The target is IgE-binding protein from Mycosphaerellaceae.

Target sequence: MKPFTIAALTTLASTAAAQRSFYLMALRSASPIHFGAINANASGLWIGKESADYCPDIDGLRNSCPNSTSAIFGISQDGVQSNTTGNLYLDVIVPGGQQIYIEPSCGKVLYTTHHSVSKPQGSILGGWSLDTTRGGDLSFLAYNNGTFFCPVDNTTDPVTRQPRGPWQMYASLPNVTLPSKSCLGANLLASNTSGPGAFEYS

Starting minibinder sequence: MKKKSKAQESLLENAAKALDEAEDDEDVKEAKKFVKKNLDSEDALDEDEVAREIMKYFKYAKGGKDDFDLDDLFA

Computed backbone of the complex, before any changes:
Amino acid sequence: MKPFTIAALTTLASTAAAQRSFYLMALRSASPIHFGAINANASGLWIGKESADYCPDIDGLRNSCPNSTSAIFGISQDGVQSNTTGNLYLDVIVPGGQQIYIEPSCGKVLYTTHHSVSKPQGSILGGWSLDTTRGGDLSFLAYNNGTFFCPVDNTTDPVTRQPRGPWQMYASLPNVTLPSKSCLGANLLASNTSGPGAFEYS
Amino acid sequence: MKKKSKAQESLLENAAKALDEAEDDEDVKEAKKFVKKNLDSEDALDEDEVAREIMKYFKYAKGGKDDFDLDDLFA
Repeated sequence: MKPFTIAALTTLASTAAAQRSFYLMALRSASPIHFGAINANASGLWIGKESADYCPDIDGLRNSCPNSTSAIFGISQDGVQSNTTGNLYLDVIVPGGQQIYIEPSCGKVLYTTHHSVSKPQGSILGGWSLDTTRGGDLSFLAYNNGTFFCPVDNTTDPVTRQPRGPWQMYASLPNVTLPSKSCLGANLLASNTSGPGAFEYS
Repeated sequence: MKKKSKAQESLLENAAKALDEAEDDEDVKEAKKFVKKNLDSEDALDEDEVAREIMKYFKYAKGGKDDFDLDDLFA
């Protein structure tokens, strides 16, 4: 008996499999952050730092961990559908994943780790959208009221006449002041890749 | 010598792939050559020139056209 066709199972798999893995870069012409890769380090997102990662010393895993100095991201299906926003996350192997969230006092963009598996109370999820309508493997990521990169080292580079950085990522929240007048807003370019980017970003 | 990040390398590879799928004309051929030159180089990107050539990718991507403004995109 050739029972049912596989068509019904194929339909269910199609609706569940719309996930993307991508690098992120900032777009702001004539700035130190232009085409800067957004990396994961110390629970924050940065331009001007390499990613930090953890690979457990367990038989078989050491050879399977990605050797990544760059962060790879994903977004929930709600973030790709029109007229909705979704959740941004890091594309990782660690059980439970690593959720990106926004700290509400100044909009700092952070992620969960095994040292901090719970988010602080009041953390904001959602608000991210990936515009894939221009086709292909390049897309634009946006947060509601915009994203900003704020310099930690605000001393001025004498050649470029701009802050040295590195630059930490923030999301603009209503009625919330960014941590510095030197913060730069940017559009975000997403470039598709294969994940995962690490076992766990630390 | 500063080198391209993996994110920048992915950008160039994805742009080249999309340009290979576009209908060939003079602008597409020029963009392909420029993107491949930057892929073959180990040097840091000339980011302004790369941005202008990637603009051609967005012009030829489905749905993109004459109302596309590079300054709004890269502001």

All structures and outcomes described here are computed predictions, and none has been confirmed by experiment.

## Variant 1: p.Ala7Val

The p.Ala7Val variant of the binder is predicted to engage the target less strongly than the starting design, which remains the parent sequence. Ala7, in helix 1, rests against target Tyr23 and Met25. With valine, the binder cannot be placed reliably, so the new contacts are unknown. A branched side chain may be too bulky where the helix approaches these strand residues.

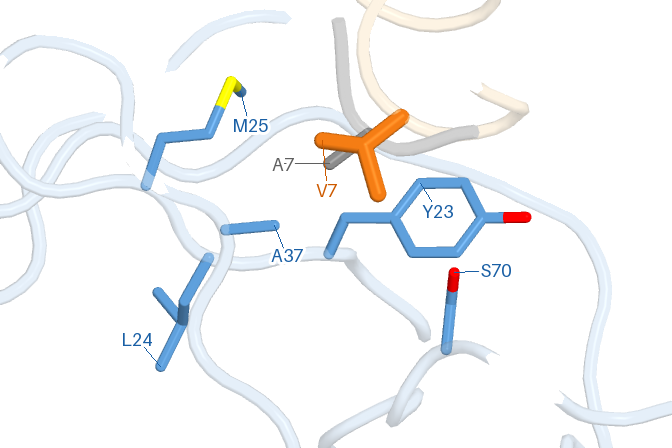
The p.Ala7Val edit, with the old side chain in gray, the new one in orange and target residues, including Tyr23 and Met25, in blue. Here and below, any dashes link polar atoms that lie close in one sampled model; the description keeps to bonds found in a majority of the models.

## Variant 2: p.Leu11Tyr

For the p.Leu11Tyr variant, predicted binding at the interface is far worse. Leu11, in helix 1, sits among target Met25, Phe35, Leu138 and Leu189, and its backbone hydrogen-bonds to target Ser191. The variant has no dependable modelled position, but a large ring with a polar hydroxyl plausibly fits this hydrophobic patch poorly. Leucine is retained.

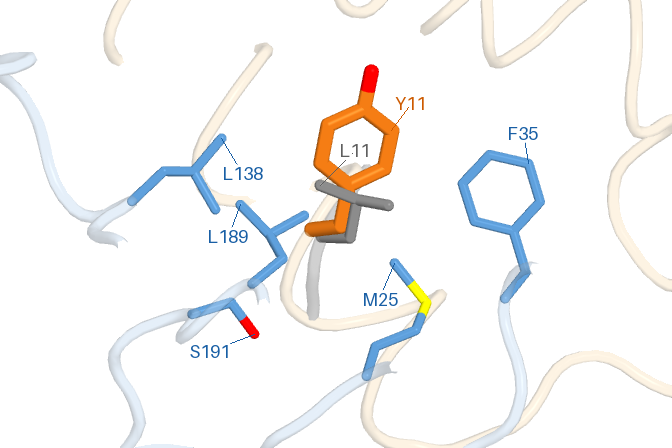
The p.Leu11Tyr edit among target Met25, Phe35, Leu138, Leu189 and Ser191.

## Variant 3: p.Ala51Glu

Following p.Ala51Glu, the complex with the target is predicted to be more stable. Ala51, in helix 3, contacts only target Phe35. Glutamate keeps that contact and adds a hydrogen bond to target His34, while binder Lys6 gains contact with target Ser70. The benefit probably comes from a longer side chain that brings a hydrogen-bond acceptor within reach of the histidine. This variant becomes the parent sequence.

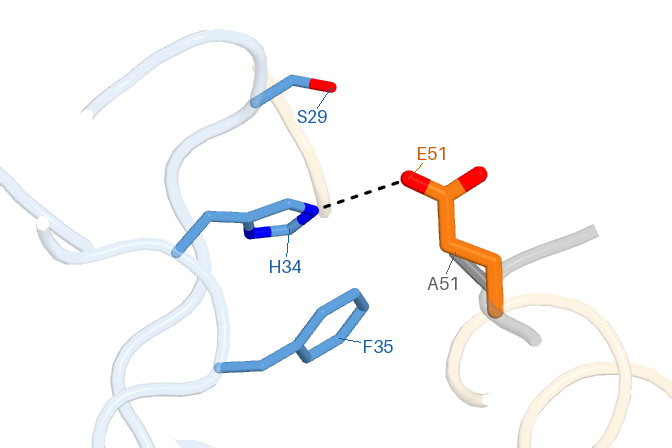
The p.Ala51Glu edit beside target Ser29, His34 and Phe35.

## Variant 4: p.Asn14Lys

The p.Asn14Lys variant is expected to engage the target far less strongly than the parent sequence. Asn14, in helix 1, lies against target Asp137 and hydrogen-bonds to target Ser191 and the backbone of Asn192. Lysine could in principle pair with the aspartate, but no reliable arrangement of the complex emerges. It probably cannot reproduce the bonds of the short amide, and the edit is dropped.

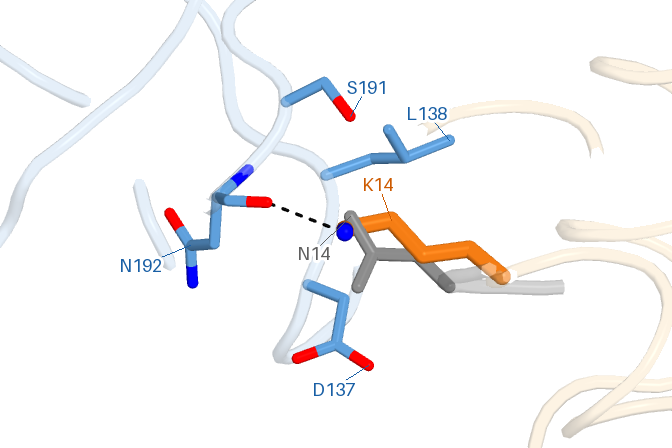
The p.Asn14Lys edit near target Asp137, Leu138, Ser191 and Asn192.

## Variant 5: p.Lys6Arg

For the p.Lys6Arg variant, the modelled interface binds better. Lys6, in helix 1, touches target Tyr23 and Ser70, whereas arginine keeps only the tyrosine contact. Its flat guanidinium group may suit the aromatic ring, although the contacts alone do not explain the gain. The edit joins p.Ala51Glu in the parent sequence.

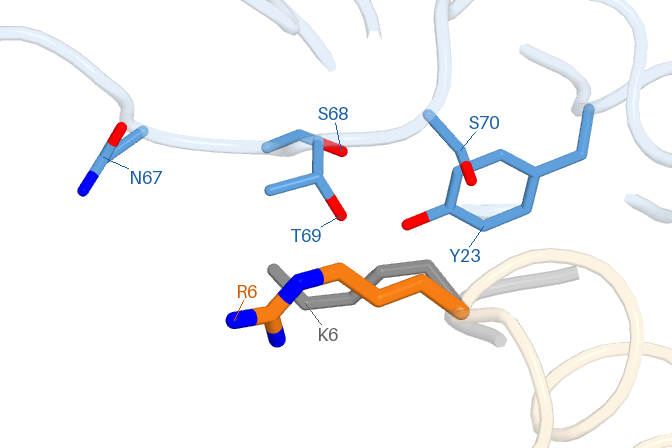
The p.Lys6Arg edit with target Tyr23 and the stretch from Asn67 to Ser70.

## Variant 6: p.Asn14Glu

Following p.Asn14Glu, the computed complex is far less stable. In the parent sequence, Asn14 touches target Asp137 and Leu138 and hydrogen-bonds to Ser191 and the Asn192 backbone. The variant's placement is too uncertain to assign contacts. Glutamate lacks the amide's hydrogen-bond donor and would bring negative charge near Asp137, either of which could contribute. Asparagine stays.

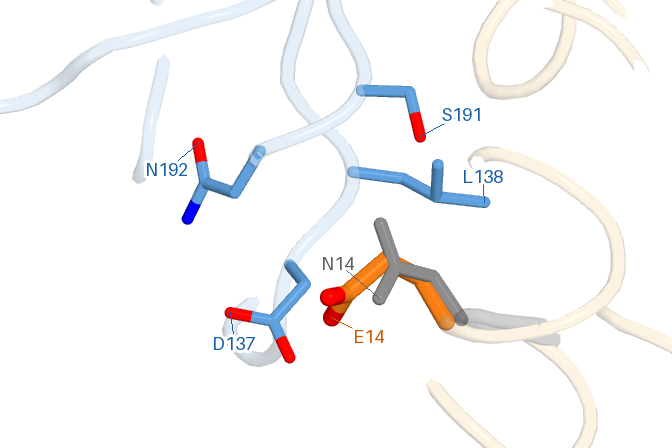
The p.Asn14Glu variant laid onto the earlier design's pose, with target Asp137, Leu138, Ser191 and Asn192.

## Variant 7: p.Leu11Tyr

The p.Leu11Tyr variant, now made with Arg6 and Glu51 present, is predicted to engage the target far less strongly than the parent sequence. Leucine still occupies the patch formed by target Met25, Phe35, Leu138 and Leu189, and tyrosine again leaves the binder's position unresolved. The gains elsewhere apparently cannot offset a poor fit here, and the edit is discarded.

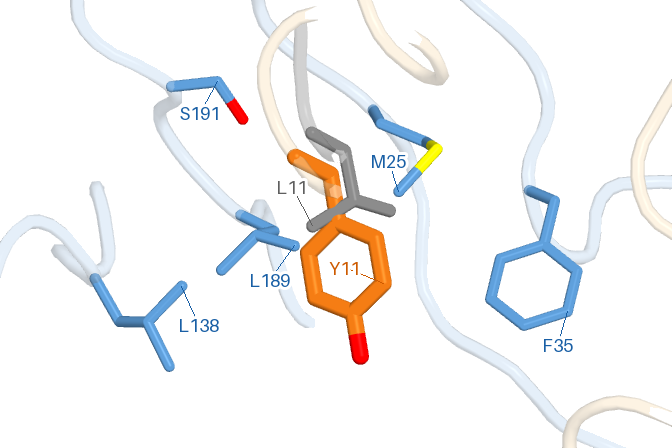
The p.Leu11Tyr edit with target Met25, Phe35, Leu138, Leu189 and Ser191.

## Variant 8: p.Gln8Val

For the p.Gln8Val variant, the interface is predicted to bind worse. Gln8, in helix 1, hydrogen-bonds to the backbone of target Phe35. Valine only grazes target Met25 and Phe35, and binder Ala7 loses its contact with Met25. Although the surroundings are hydrophobic, this position seems to need the reach and polar tip of glutamine, which is kept.

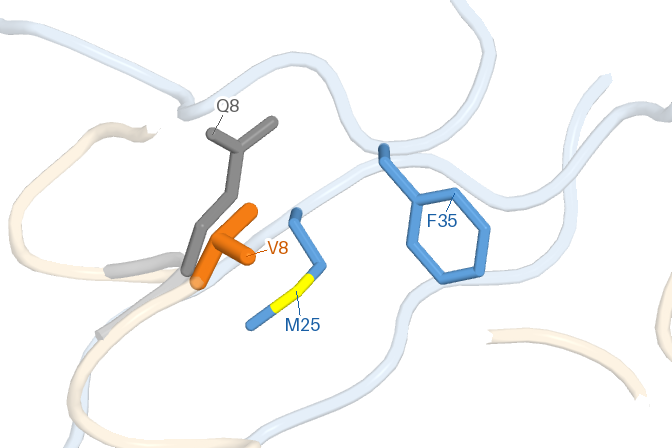
The p.Gln8Val edit next to target Met25 and Phe35.

## Variant 9: p.Glu51Lys

Following p.Glu51Lys, the complex is expected to be less stable. In the current parent sequence, Glu51 hydrogen-bonds to target Ser29 and His34 and lies against Phe35. Lysine makes only marginal contact with Ser29 and Phe35. Its charged amine cannot accept hydrogen bonds, which suggests that this target loop favors an acceptor and that length alone is insufficient. Glu51 remains.

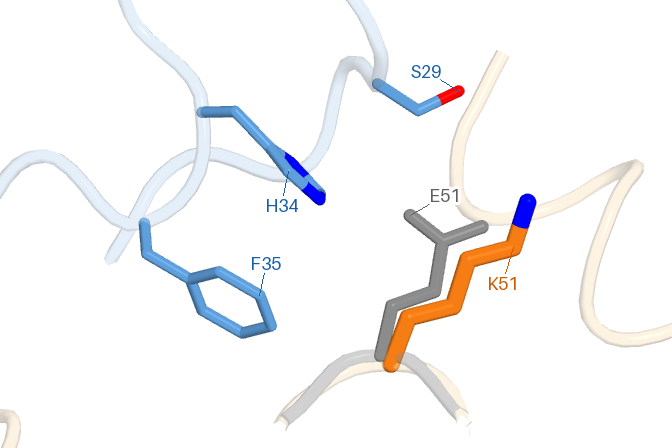
The p.Glu51Lys edit beside target Ser29, His34 and Phe35.

## Variant 10: p.Val50Gly

The p.Val50Gly variant is modelled as engaging the target more strongly than the parent sequence. Val50, in helix 3, rests on target Phe35, which glycine scarcely reaches. Nearby, binder Glu47 gains a hydrogen bond to the backbone of target Ala30, binder Glu51 settles against target His34, and binder Ile54 meets target Leu27. Glycine usually destabilizes helices, but removing this side chain may let helix 3 seat more closely. The edit is carried forward.

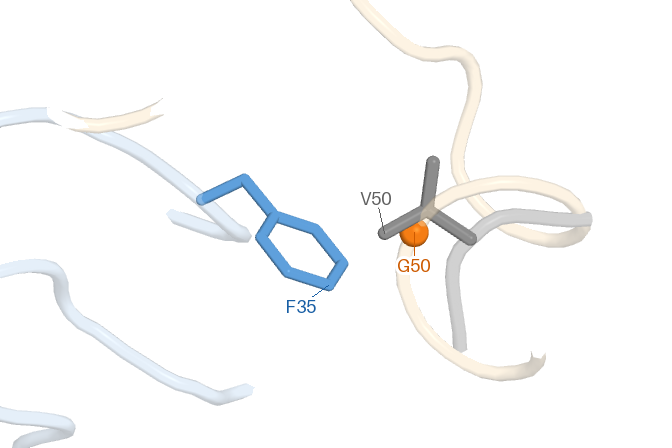
The p.Val50Gly edit opposite target Phe35.

## Variant 11: p.Asp67Gln

For the p.Asp67Gln variant, computed binding to the target is worse. Asp67, in a binder loop, forms a salt bridge with target Arg134. Neutral glutamine makes no persistent target contact, and the backbone hydrogen bond between binder Lys65 and Arg134 also disappears. The charge pair likely helps hold the loop against the target, and the parent sequence keeps aspartate.

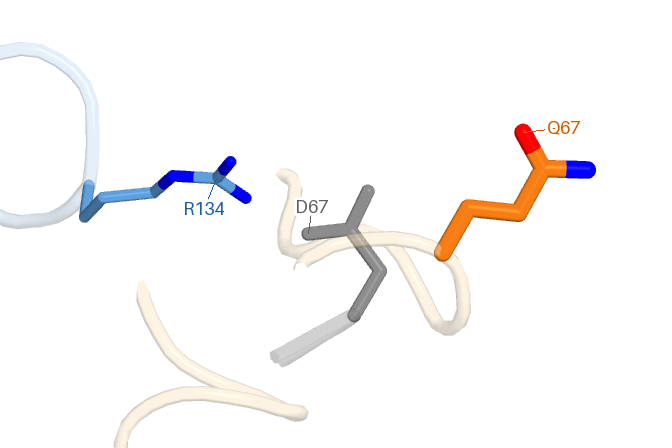
The p.Asp67Gln edit near target Arg134.

## Variant 12: p.Tyr57Ile

Following p.Tyr57Ile, the modelled complex is less stable. Tyr57, in helix 3, lies against target Leu138 and hydrogen-bonds to the backbone of Gly136, Asp137 and Leu138. Isoleucine has no lasting contact with the target. Binder Asn14 gains contact with Leu138, but binder Glu47 loses its bond to target Ala30, and binder Glu51 its packing against target His34 and Phe35. Tyrosine's length and hydroxyl appear to anchor the helix, and the edit is not adopted.

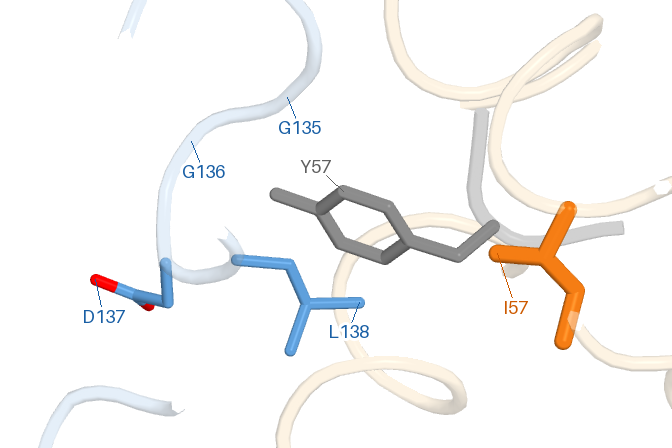
The p.Tyr57Ile edit with target Gly135, Gly136, Asp137 and Leu138.

## Variant 13: p.Gly50Tyr

The p.Gly50Tyr variant is predicted to engage the target far less strongly than the parent sequence. Tyrosine contacts target Phe35 more fully than glycine does, and binder Glu47 also meets that ring. However, Glu47 loses its bond to target Ala30, binder Glu51 its packing against target His34, and binder Ser10 its backbone bond to target Ser191. Bulk here probably props the binder away from more useful contacts. Gly50 stays.

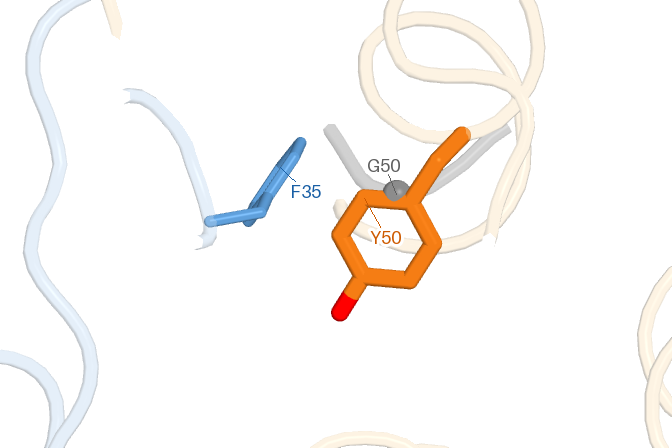
The p.Gly50Tyr edit opposite target Phe35.

## Variant 14: p.Phe58Tyr

For the p.Phe58Tyr variant, predicted binding is about the same. Phe58, in helix 3, sits against target Arg134, Leu138 and Phe140. Tyrosine preserves these contacts and adds a hydrogen bond to the Leu138 backbone. The shared ring seems to do the work, and the new bond may only repay the cost of removing water from the hydroxyl. The parent sequence is unchanged.

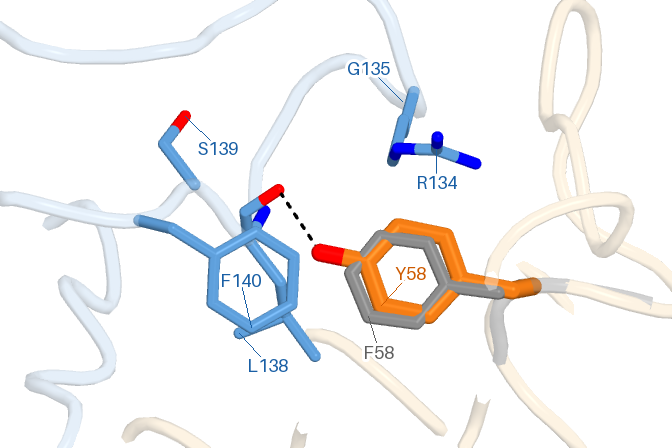
The p.Phe58Tyr edit among target residues including Arg134, Leu138 and Phe140.

## Variant 15: p.Leu11Ile

Following p.Leu11Ile, the complex is computed to be about equally stable. Isoleucine keeps leucine's contacts with target Met25 and Leu189 and its backbone bond to Ser191, while exchanging Phe35 for Leu138. Binder Ala7 trades target Met25 for Ala37, and binder Leu73 replaces Ile54 against target Leu27. The patch apparently accommodates an aliphatic side chain of the same size. With no gain, Leu11 is retained.

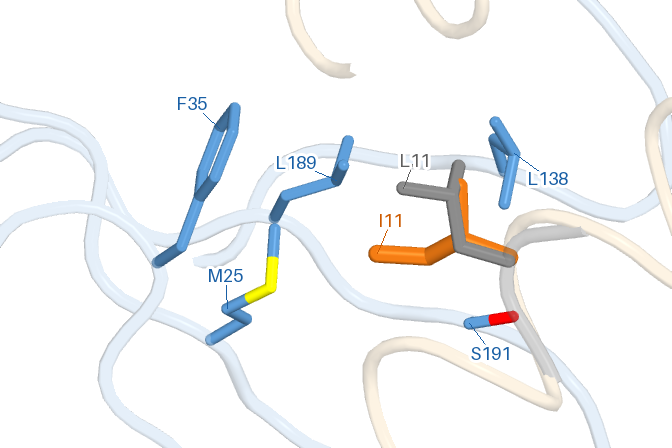
The p.Leu11Ile edit among target Met25, Phe35, Leu138, Leu189 and Ser191.

## Variant 16: p.Asn14Glu

The p.Asn14Glu variant, this time with Gly50 present, is expected to engage the target far less strongly than the parent sequence. Glutamate touches target Leu138 but lacks asparagine's hydrogen bonds to Ser191 and Asn192, and its charge sits close to that of Asp137. Binder Ser10 and Leu11 lose their backbone bonds to Ser191, and Leu11 parts from target Phe35. Repulsion and lost bonds together probably unseat this part of helix 1. The edit is dropped.

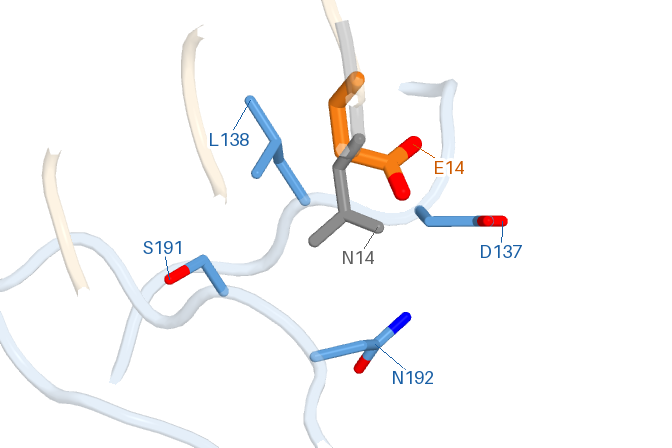
The p.Asn14Glu edit near target Asp137, Leu138, Ser191 and Asn192.

## Final design and target preferences

The best design carries p.Lys6Arg, p.Val50Gly and p.Ala51Glu. It is predicted to bind far better than the starting design, and its interface is modelled with confidence.

Final sequence: MKKKSRAQESLLENAAKALDEAEDDEDVKEAKKFVKKNLDSEDALDEDEGEREIMKYFKYAKGGKDDFDLDDLFA

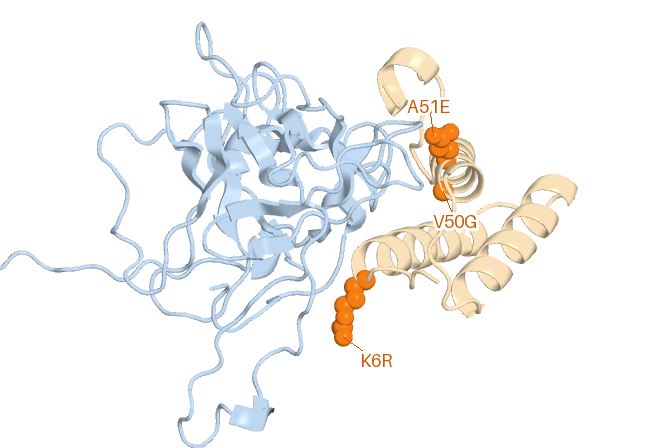
The whole final complex, with the target in pale blue, the binder in pale orange and the side chains that differ from the start as orange spheres.

In binder helix 1, the predictions favor arginine at position 6 against target Tyr23, a small alanine at 7, and glutamine at 8 to reach the target Phe35 backbone. Position 11 calls for leucine or isoleucine in the hydrophobic patch around target Met25 and Leu189. Position 14 calls for asparagine's neutral amide beside target Ser191 and Asn192. Binder Ser10 bonds to those same residues and binder Lys17 pairs with target Asp137, though neither is tested by an edit.

In helix 3 and the following loop, the predictions favor glycine at 50 beside target Phe35, glutamate at 51 for target Ser29 and His34, and tyrosine at 57 for the target backbone from Gly136 to Leu138. Phenylalanine or tyrosine serves at 58, and aspartate at 67 complements target Arg134. Binder Ile54, Phe68, Leu73 and Phe74 add hydrophobic contacts whose importance is untested.

The largest predicted losses come from tyrosine at 11 or 50 and from lysine or glutamate at 14. The predictions also favor avoiding valine at 7, lysine at 51, and replacements that remove the polar interactions at 8, 57 and 67.